Engineer: The surface this nanobody covers is mostly loops, along with a short piece of helix and a bit of strand, on a DUF3253 domain-containing protein from Camelimonas.

The target sequence is: MQRRRGVGVHLGLEEAARALLRAAGEGELVDPAVIARAVGGEKPEGWGPLMQPLRLALVKLAHDGSVIIYRKGTPADPDTFRGLYKVGRGPNFDVWEI

The starting binder is: EVQLVESGGGQVETGGSLRLSCQASGSISSIEYIAWFRQRPGKEREFVATIFWDVPLTTYGSSVKGRFTISRDNAKSTVYLQMNSLKPEDTAVYYCYAQLKGGRSWGQGTQVTVSS

The predicted pose of the binder on its target:
Amino acid sequence: MQRRRGVGVHLGLEEAARALLRAAGEGELVDPAVIARAVGGEKPEGWGPLMQPLRLALVKLAHDGSVIIYRKGTPADPDTFRGLYKVGRGPNFDVWEI
Amino acid sequence: EVQLVESGGGQVETGGSLRLSCQASGSISSIEYIAWFRQRPGKEREFVATIFWDVPLTTYGSSVKGRFTISRDNAKSTVYLQMNSLKPEDTAVYYCYAQLKGGRSWGQGTQVTVSS
């Protein structure tokens, strides 16, 4: 039986982040655990291990302006933030389309 | 509504410096942040820097961090991009961008040319 796909590796963490931010809408913030579940499934053993690589992917996206990291509703420095965070669309997100 | 006008572009030799200005007018209180972008001919627009209005935070793209500094004046209607240690790769049209509470606005761009 072929069940080797498991944890949704087809989407990739960056792709899932962009898709969920797009679905949430302009001005909305997304919990990184929601992004991790979209890739790793609803069970903690699937999504939990994705939280650290997801954090790294979101920092990379922040450096190219695609997202903004938020702490307690306020933009935070992607290089120094600590603790719980959410992510929102950045100036380089797909909002430049005509 | 916010209008943005860039200035300060020009030609400079490798290693030189330039300071760009972005003057904002209109509904200034609606600004959440100002950003600079740049676009080389035939290339996609690249993020350069952001300055947030209500938080003392600036962020930079990887290719310019350490060389460029974004700031604003005390009147808070003008944003600057100080560009030091310029390289030929920095040659581009530079655009000012404003994120507003209810929309967005772009400037018309200013050309920066860095010669060898």

How do they meet?

Analyst: All structures and binding effects here are computed, and none of these binders has been made or assayed. Numbering runs sequentially along each chain, without an antibody scheme.

The target's Pro91 sits among the binder's Tyr33 and Ala35 in CDR1, Phe37 and Phe47 in the framework, and Tyr97 in CDR3. CDR2 covers target Ile68 and the loop from Thr74 to Asp77. Salt bridges join binder Lys65 to target Asp79, and binder Arg104 to target Glu26.

Engineer: The first candidate has two mutations in the binder's CDR2, Phe52 to His and Leu57 to Ile. How does it do?

Analyst: Predicted binding is stronger, so it becomes the current lead. His52 keeps the phenylalanine's contacts with target Ile68 and Pro75, using a smaller, more polar ring. Ile57 stays against target Ala76 and Asp77 but leaves Pro75, which binder Val55 now reaches. Target His63 gains packing from binder Phe47 and a backbone hydrogen bond from binder Tyr60. The whole face may seat better, though neither mutation can be credited alone.

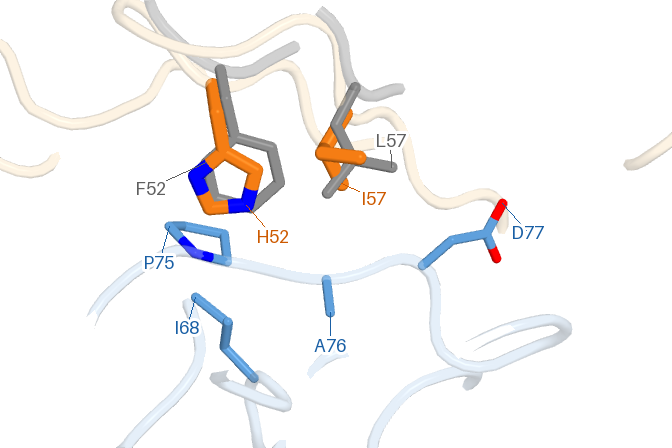
Phe52 to His and Leu57 to Ile, with old side chains gray, new ones orange, and target Ile68, Pro75, Ala76 and Asp77 blue. Only one of the repeated predictions is pictured each time, with dashes for its possible hydrogen bonds; the description keeps to bonds found in a majority of the models.

Engineer: With both carried forward, what about Val55 to Pro in CDR2?

Analyst: The modelled interaction gets much weaker. Valine lies against target Thr74 and Pro75, whereas proline keeps only Thr74, and binder Ile57 loses target Asp77. Proline restricts the backbone, which may disturb how this loop follows the target.

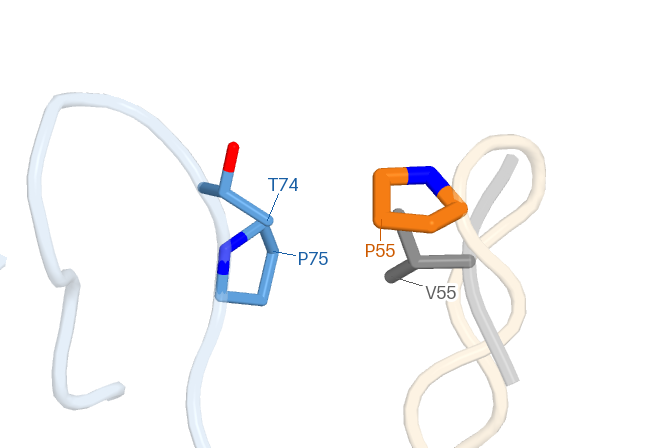
Val55 to Pro beside target Thr74 and Pro75.

Engineer: And Thr59 to Leu, further along CDR2?

Analyst: That is predicted to be strongly deleterious. Threonine only grazes target Ala62, His63 and Pro78, and with leucine the binder cannot be placed reliably. There are no new contacts to interpret, but a light touch need not mean there is room for a larger side chain.

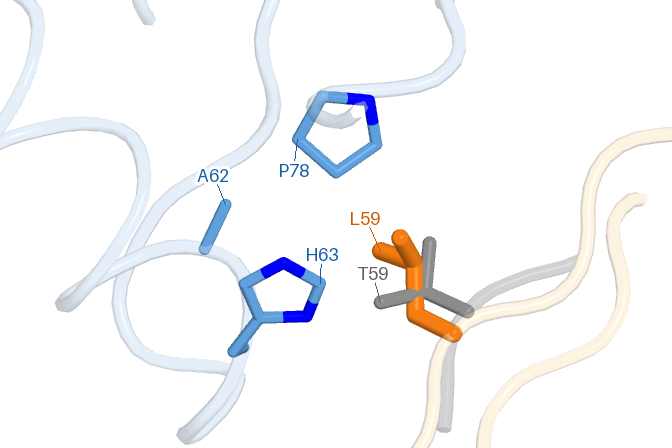
Thr59 to Leu near target Ala62, His63 and Pro78.

Engineer: What does His52 to Trp do to the current lead?

Analyst: It makes predicted binding far weaker. Histidine rests on target Ile68 and Pro75, while the tryptophan candidate has no dependable bound arrangement. I infer that the double ring fits this spot poorly.

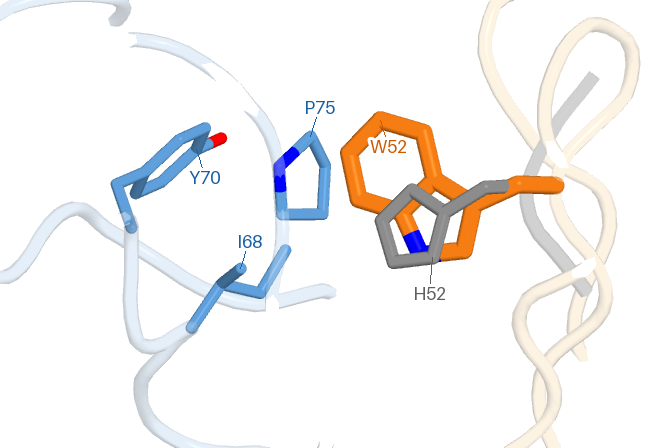
His52 to Trp with target Ile68, Tyr70 and Pro75.

Engineer: Over in CDR3, how does Tyr97 to Phe fare?

Analyst: It is predicted to be neutral, and the current lead keeps tyrosine. Either ring lies against target Pro91, although binder Ile57 loses its contact with target Asp77. Aromatic faces pair well with proline rings, and the hydroxyl seems to add little here.

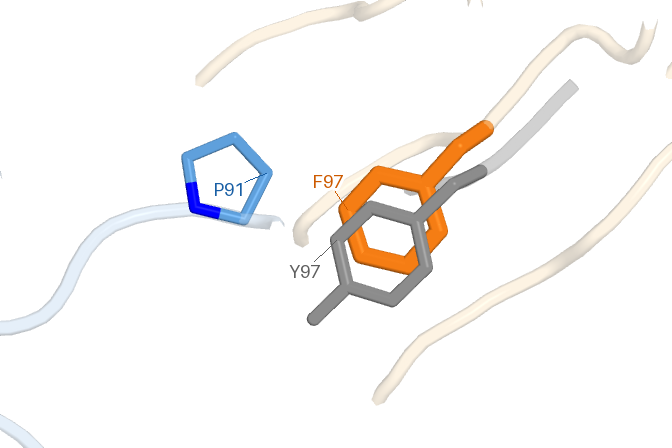
Tyr97 to Phe next to target Pro91.

Engineer: What about the same swap in CDR1, Tyr33 to Phe?

Analyst: There the predicted effect is strongly negative. Tyr33 contacts target Ile68 and Pro91, and phenylalanine leaves the complex uncertain. Those packing contacts don't explain why so small a change costs so much.

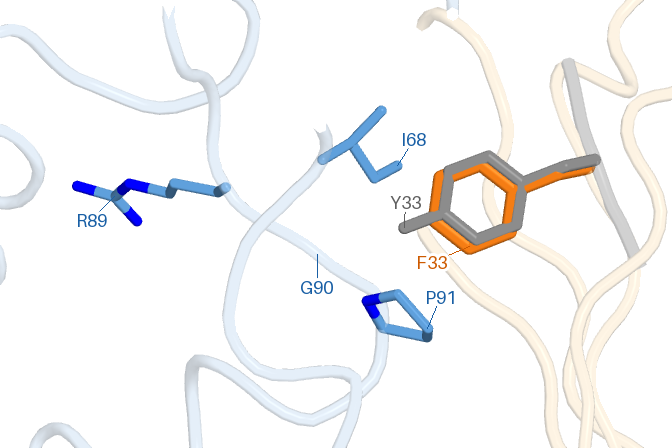
Tyr33 to Phe among target Ile68, Arg89, Gly90 and Pro91.

Engineer: Suppose Thr59 to Ser in CDR2 comes with Arg104 to Val in CDR3.

Analyst: Predicted binding is much weaker, with no trustworthy placement of the binder. Valine cannot make the arginine's salt bridge to target Glu26, and serine trims a side chain that brushes target Ala62, His63 and Pro78. Either mutation, or both, could be responsible.

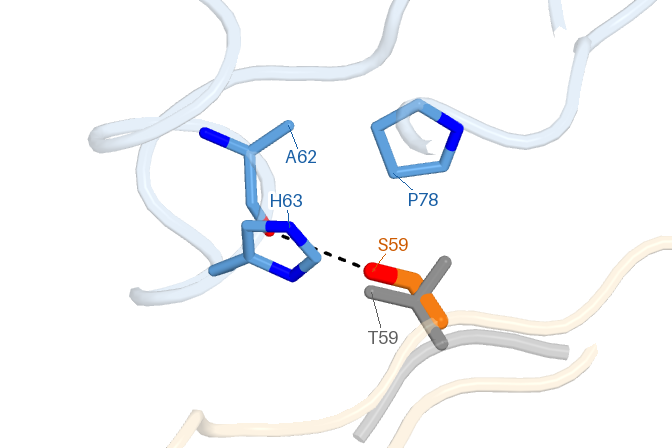
Thr59 to Ser near target Ala62, His63 and Pro78.

Engineer: How about Thr50 to Val together with His52 to Trp, both in CDR2?

Analyst: The pair is predicted to be highly deleterious. In the current lead, Thr50 hardly reaches target Pro91 and His52 sits on target Ile68 and Pro75; the candidate's contacts are unresolved. Tryptophan alone already carries a large predicted penalty, so all we learn about valine is that it doesn't rescue it.

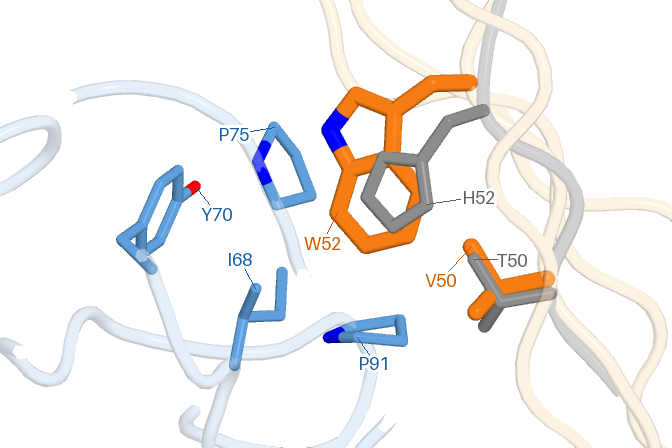
Thr50 to Val and His52 to Trp with target Ile68, Tyr70, Pro75 and Pro91.

Engineer: What happens with Val55 to Leu in the binder?

Analyst: The modelled interaction gets far weaker. Valine's packing against target Thr74 and Pro75 gives way to an uncertain complex. Since proline also fares badly, this site may need valine's short, branched shape as well as a nonpolar side chain.

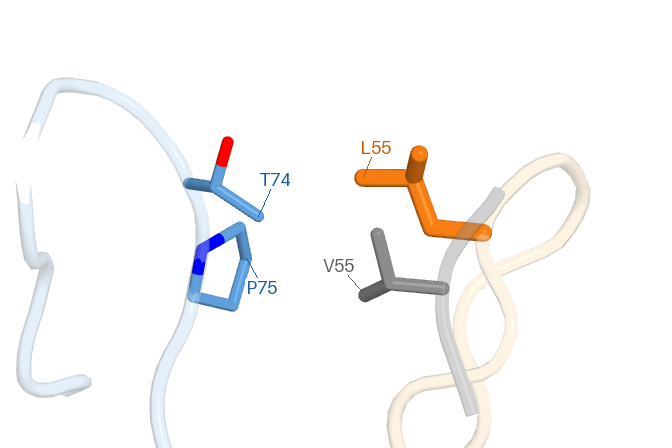
Val55 to Leu beside target Thr74 and Pro75.

Engineer: And Tyr33 to Leu, back in CDR1?

Analyst: Predicted binding is about the same, so tyrosine stays. Leucine holds on to target Pro91 but loses Ile68, while binder Arg104 gains a salt bridge to target Asp94, which may compensate. Leucine has no hydroxyl either, so a missing hydroxyl alone cannot account for the phenylalanine result.

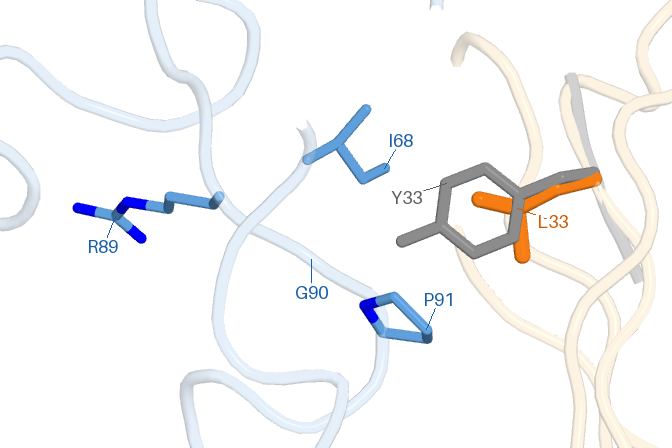
Tyr33 to Leu among target Ile68, Arg89, Gly90 and Pro91.

Engineer: What does Gln99 to Lys do in CDR3?

Analyst: Its predicted effect is positive, and this candidate becomes the current lead. Glutamine makes a hydrogen bond to target Glu26; lysine both packs against that residue and forms a salt bridge with it. The gain plausibly comes from offering the carboxylate a positive charge in place of a neutral amide.

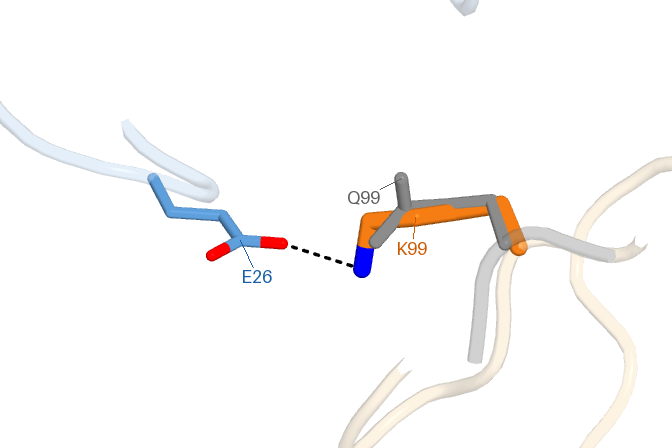
Gln99 to Lys next to target Glu26.

Engineer: On the binder that now carries Lys99, what about Thr50 to Met with His52 to Met?

Analyst: Predicted binding is far weaker. Threonine's slight contact with target Pro91 and histidine's packing on target Ile68 and Pro75 are replaced by no reliable arrangement. Long, flexible side chains may fit poorly here, but their effects can't be separated.

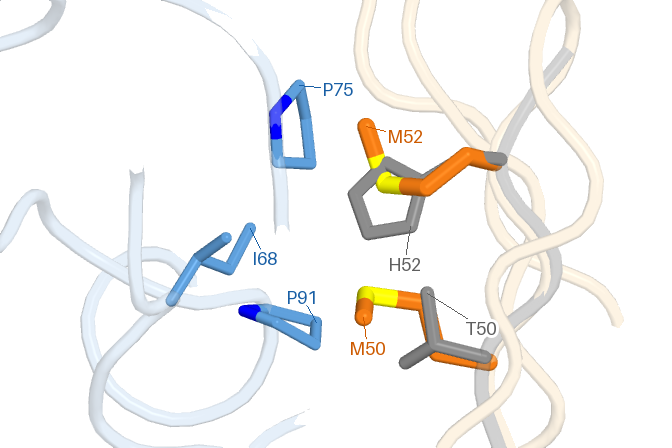
Thr50 to Met and His52 to Met with target Ile68, Pro75 and Pro91.

Engineer: How does the binder take Tyr33 to Arg?

Analyst: That mutation is predicted to be strongly deleterious, and where the binder would sit is unclear. Tyrosine's partners, target Ile68 and Pro91, are nonpolar, so they probably make poor surroundings for a charged group.

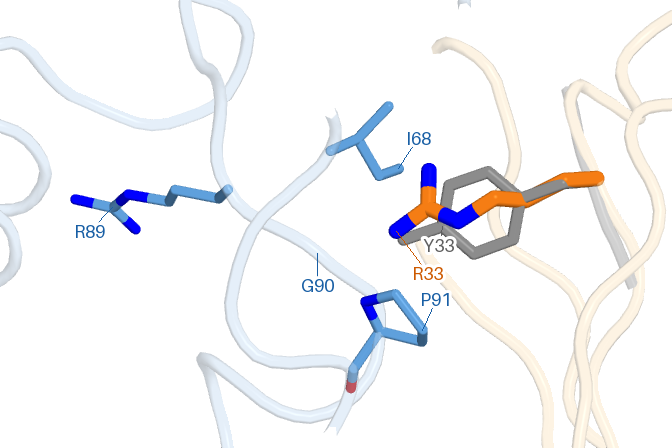
Tyr33 to Arg, overlaid on the earlier design's pose, with target Ile68, Arg89, Gly90 and Pro91.

Engineer: And Tyr33 to Thr?

Analyst: The modelled interaction gets much weaker. Threonine only skims target Ile68 and Pro91, and the losses spread: binder Phe47 leaves target Pro91, binder Tyr60 loses its backbone hydrogen bond to target His63, and binder Arg104 loses its salt bridge to target Glu26. Filling this spot may help seat the rest of the interface.

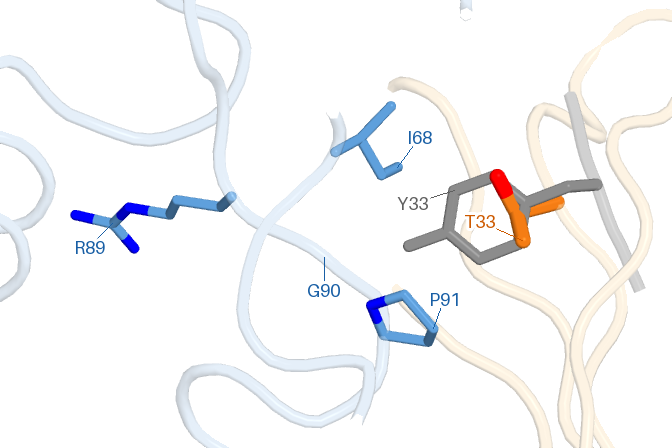
Tyr33 to Thr among target Ile68, Arg89, Gly90 and Pro91.

Engineer: What if the binder has both Tyr33 to Gly and Tyr97 to Arg?

Analyst: The predicted effect is large and negative, with no credible docked structure. Two rings that flank target Pro91 go at once, one replaced by no side chain and the other by a charged one. That probably undoes the packing, though each mutation's share is unknown.

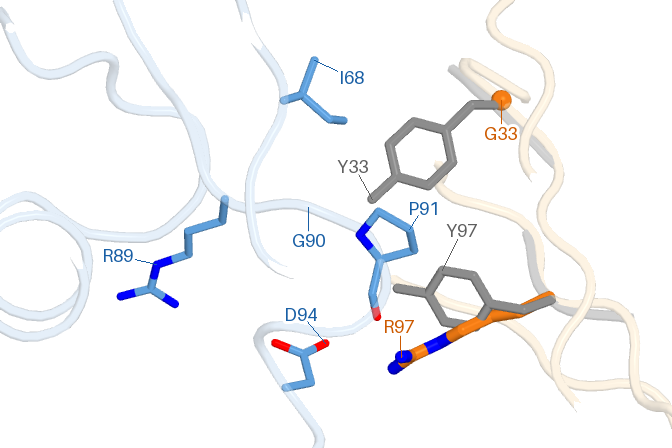
Tyr33 to Gly and Tyr97 to Arg, overlaid on the earlier design's pose, with target Ile68, Arg89, Gly90, Pro91 and Asp94.

Engineer: How does Tyr33 to Val compare with the current lead?

Analyst: Its predicted binding is much weaker. The tyrosine's contacts with target Ile68 and Pro91 have no dependable counterpart. Valine is short and branches near the backbone, like threonine, so leucine may be tolerated because it reaches farther. Reach can't be the whole story, given phenylalanine.

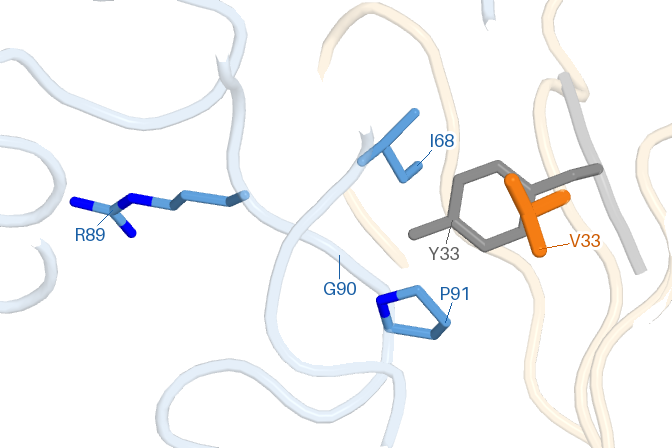
Tyr33 to Val among target Ile68, Arg89, Gly90 and Pro91.

Engineer: In CDR2, what comes of His52 to Ile?

Analyst: A strongly negative predicted effect. Isoleucine keeps target Pro75 but loses Ile68, and the binder shifts. Binder Glu32 now packs against and hydrogen bonds to target Tyr70, and binder Thr50 meets target Pro91. However, binder Phe37 loses target Asn92, and binder Phe47 loses target His63 and Asp64. The new contacts apparently don't make up for the lost ones.

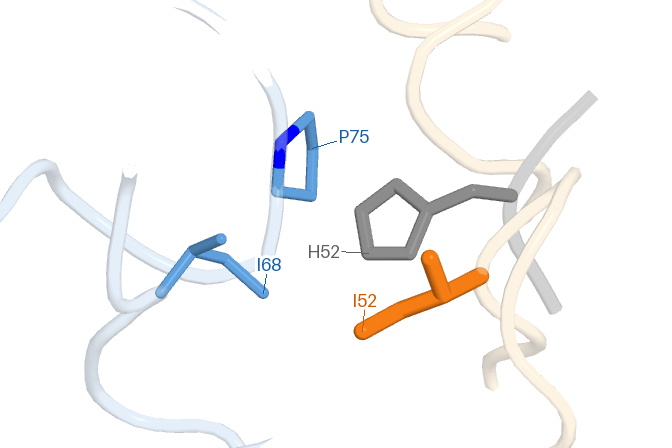
His52 to Ile with target Ile68 and Pro75.

Engineer: What about Tyr97 to Lys in CDR3?

Analyst: The modelled interaction gets weaker, so tyrosine stays. Lysine trades packing against target Pro91 for a hydrogen bond to its backbone. With phenylalanine predicted to be neutral here, the ring looks more useful than that polar link.

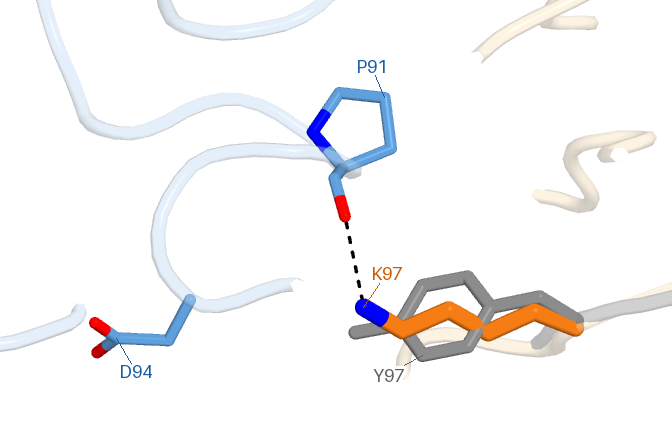
Tyr97 to Lys near target Pro91 and Asp94.

Engineer: And Thr50 to Ile in CDR2?

Analyst: It is predicted to be beneficial and joins the current lead. Where threonine scarcely reaches target Pro91, isoleucine packs against it, probably filling spare space with a larger, nonpolar side chain. The earlier valine and methionine candidates also changed binder His52, so they never showed this position's effect alone.

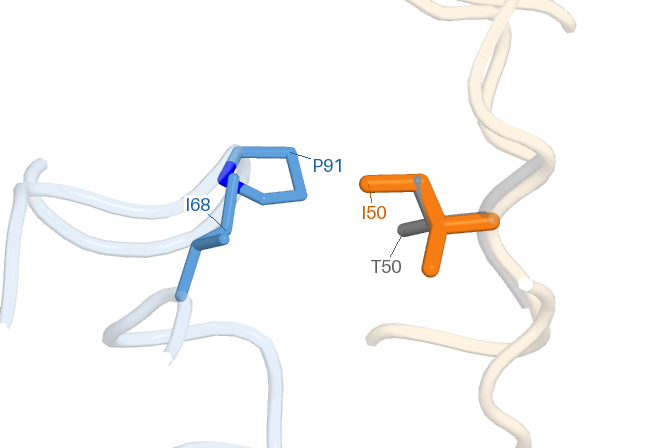
Thr50 to Ile with target Ile68 and Pro91.

Engineer: Which design is best overall?

Analyst: The one combining Thr50 to Ile, Phe52 to His, Leu57 to Ile and Gln99 to Lys. Its predicted binding is far stronger than the starting binder's, and its interface is modelled with confidence.

Its sequence is: EVQLVESGGGQVETGGSLRLSCQASGSISSIEYIAWFRQRPGKEREFVAIIHWDVPITTYGSSVKGRFTISRDNAKSTVYLQMNSLKPEDTAVYYCYAKLKGGRSWGQGTQVTVSS

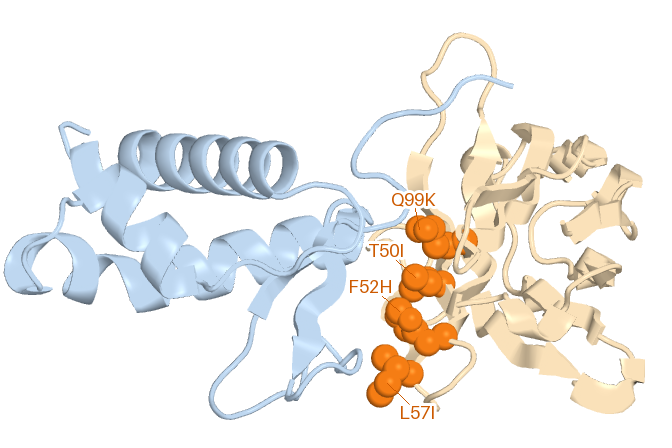
The whole final complex, with the target pale blue, the binder pale orange, and side chains that differ from the start as orange spheres.

Engineer: So what does this target want from a binder?

Analyst: The predictions favor a largely nonpolar enclosure for target Pro91, built from binder Tyr33, Ala35, Phe37, Phe47, Ile50 and Tyr97. Position 97 does best with an aromatic ring, and position 33 accepts tyrosine or leucine among the residues tried.

Along CDR2 they favor specific, compact shapes: His52 on target Ile68 and Pro75, Val55 on target Pro75, Ile57 on target Ala76 and Asp77, and Thr59 on target His63 and Pro78. Binder Tyr60 adds a backbone hydrogen bond to target His63. They also favor positive charges opposite the target's acids, with binder Lys99 and Arg104 at Glu26 and binder Lys65 at Asp79.

On the binder, they argue against short side chains, arginine or phenylalanine at 33, tryptophan or isoleucine at 52, proline or leucine at 55, leucine at 59, and lysine at 97.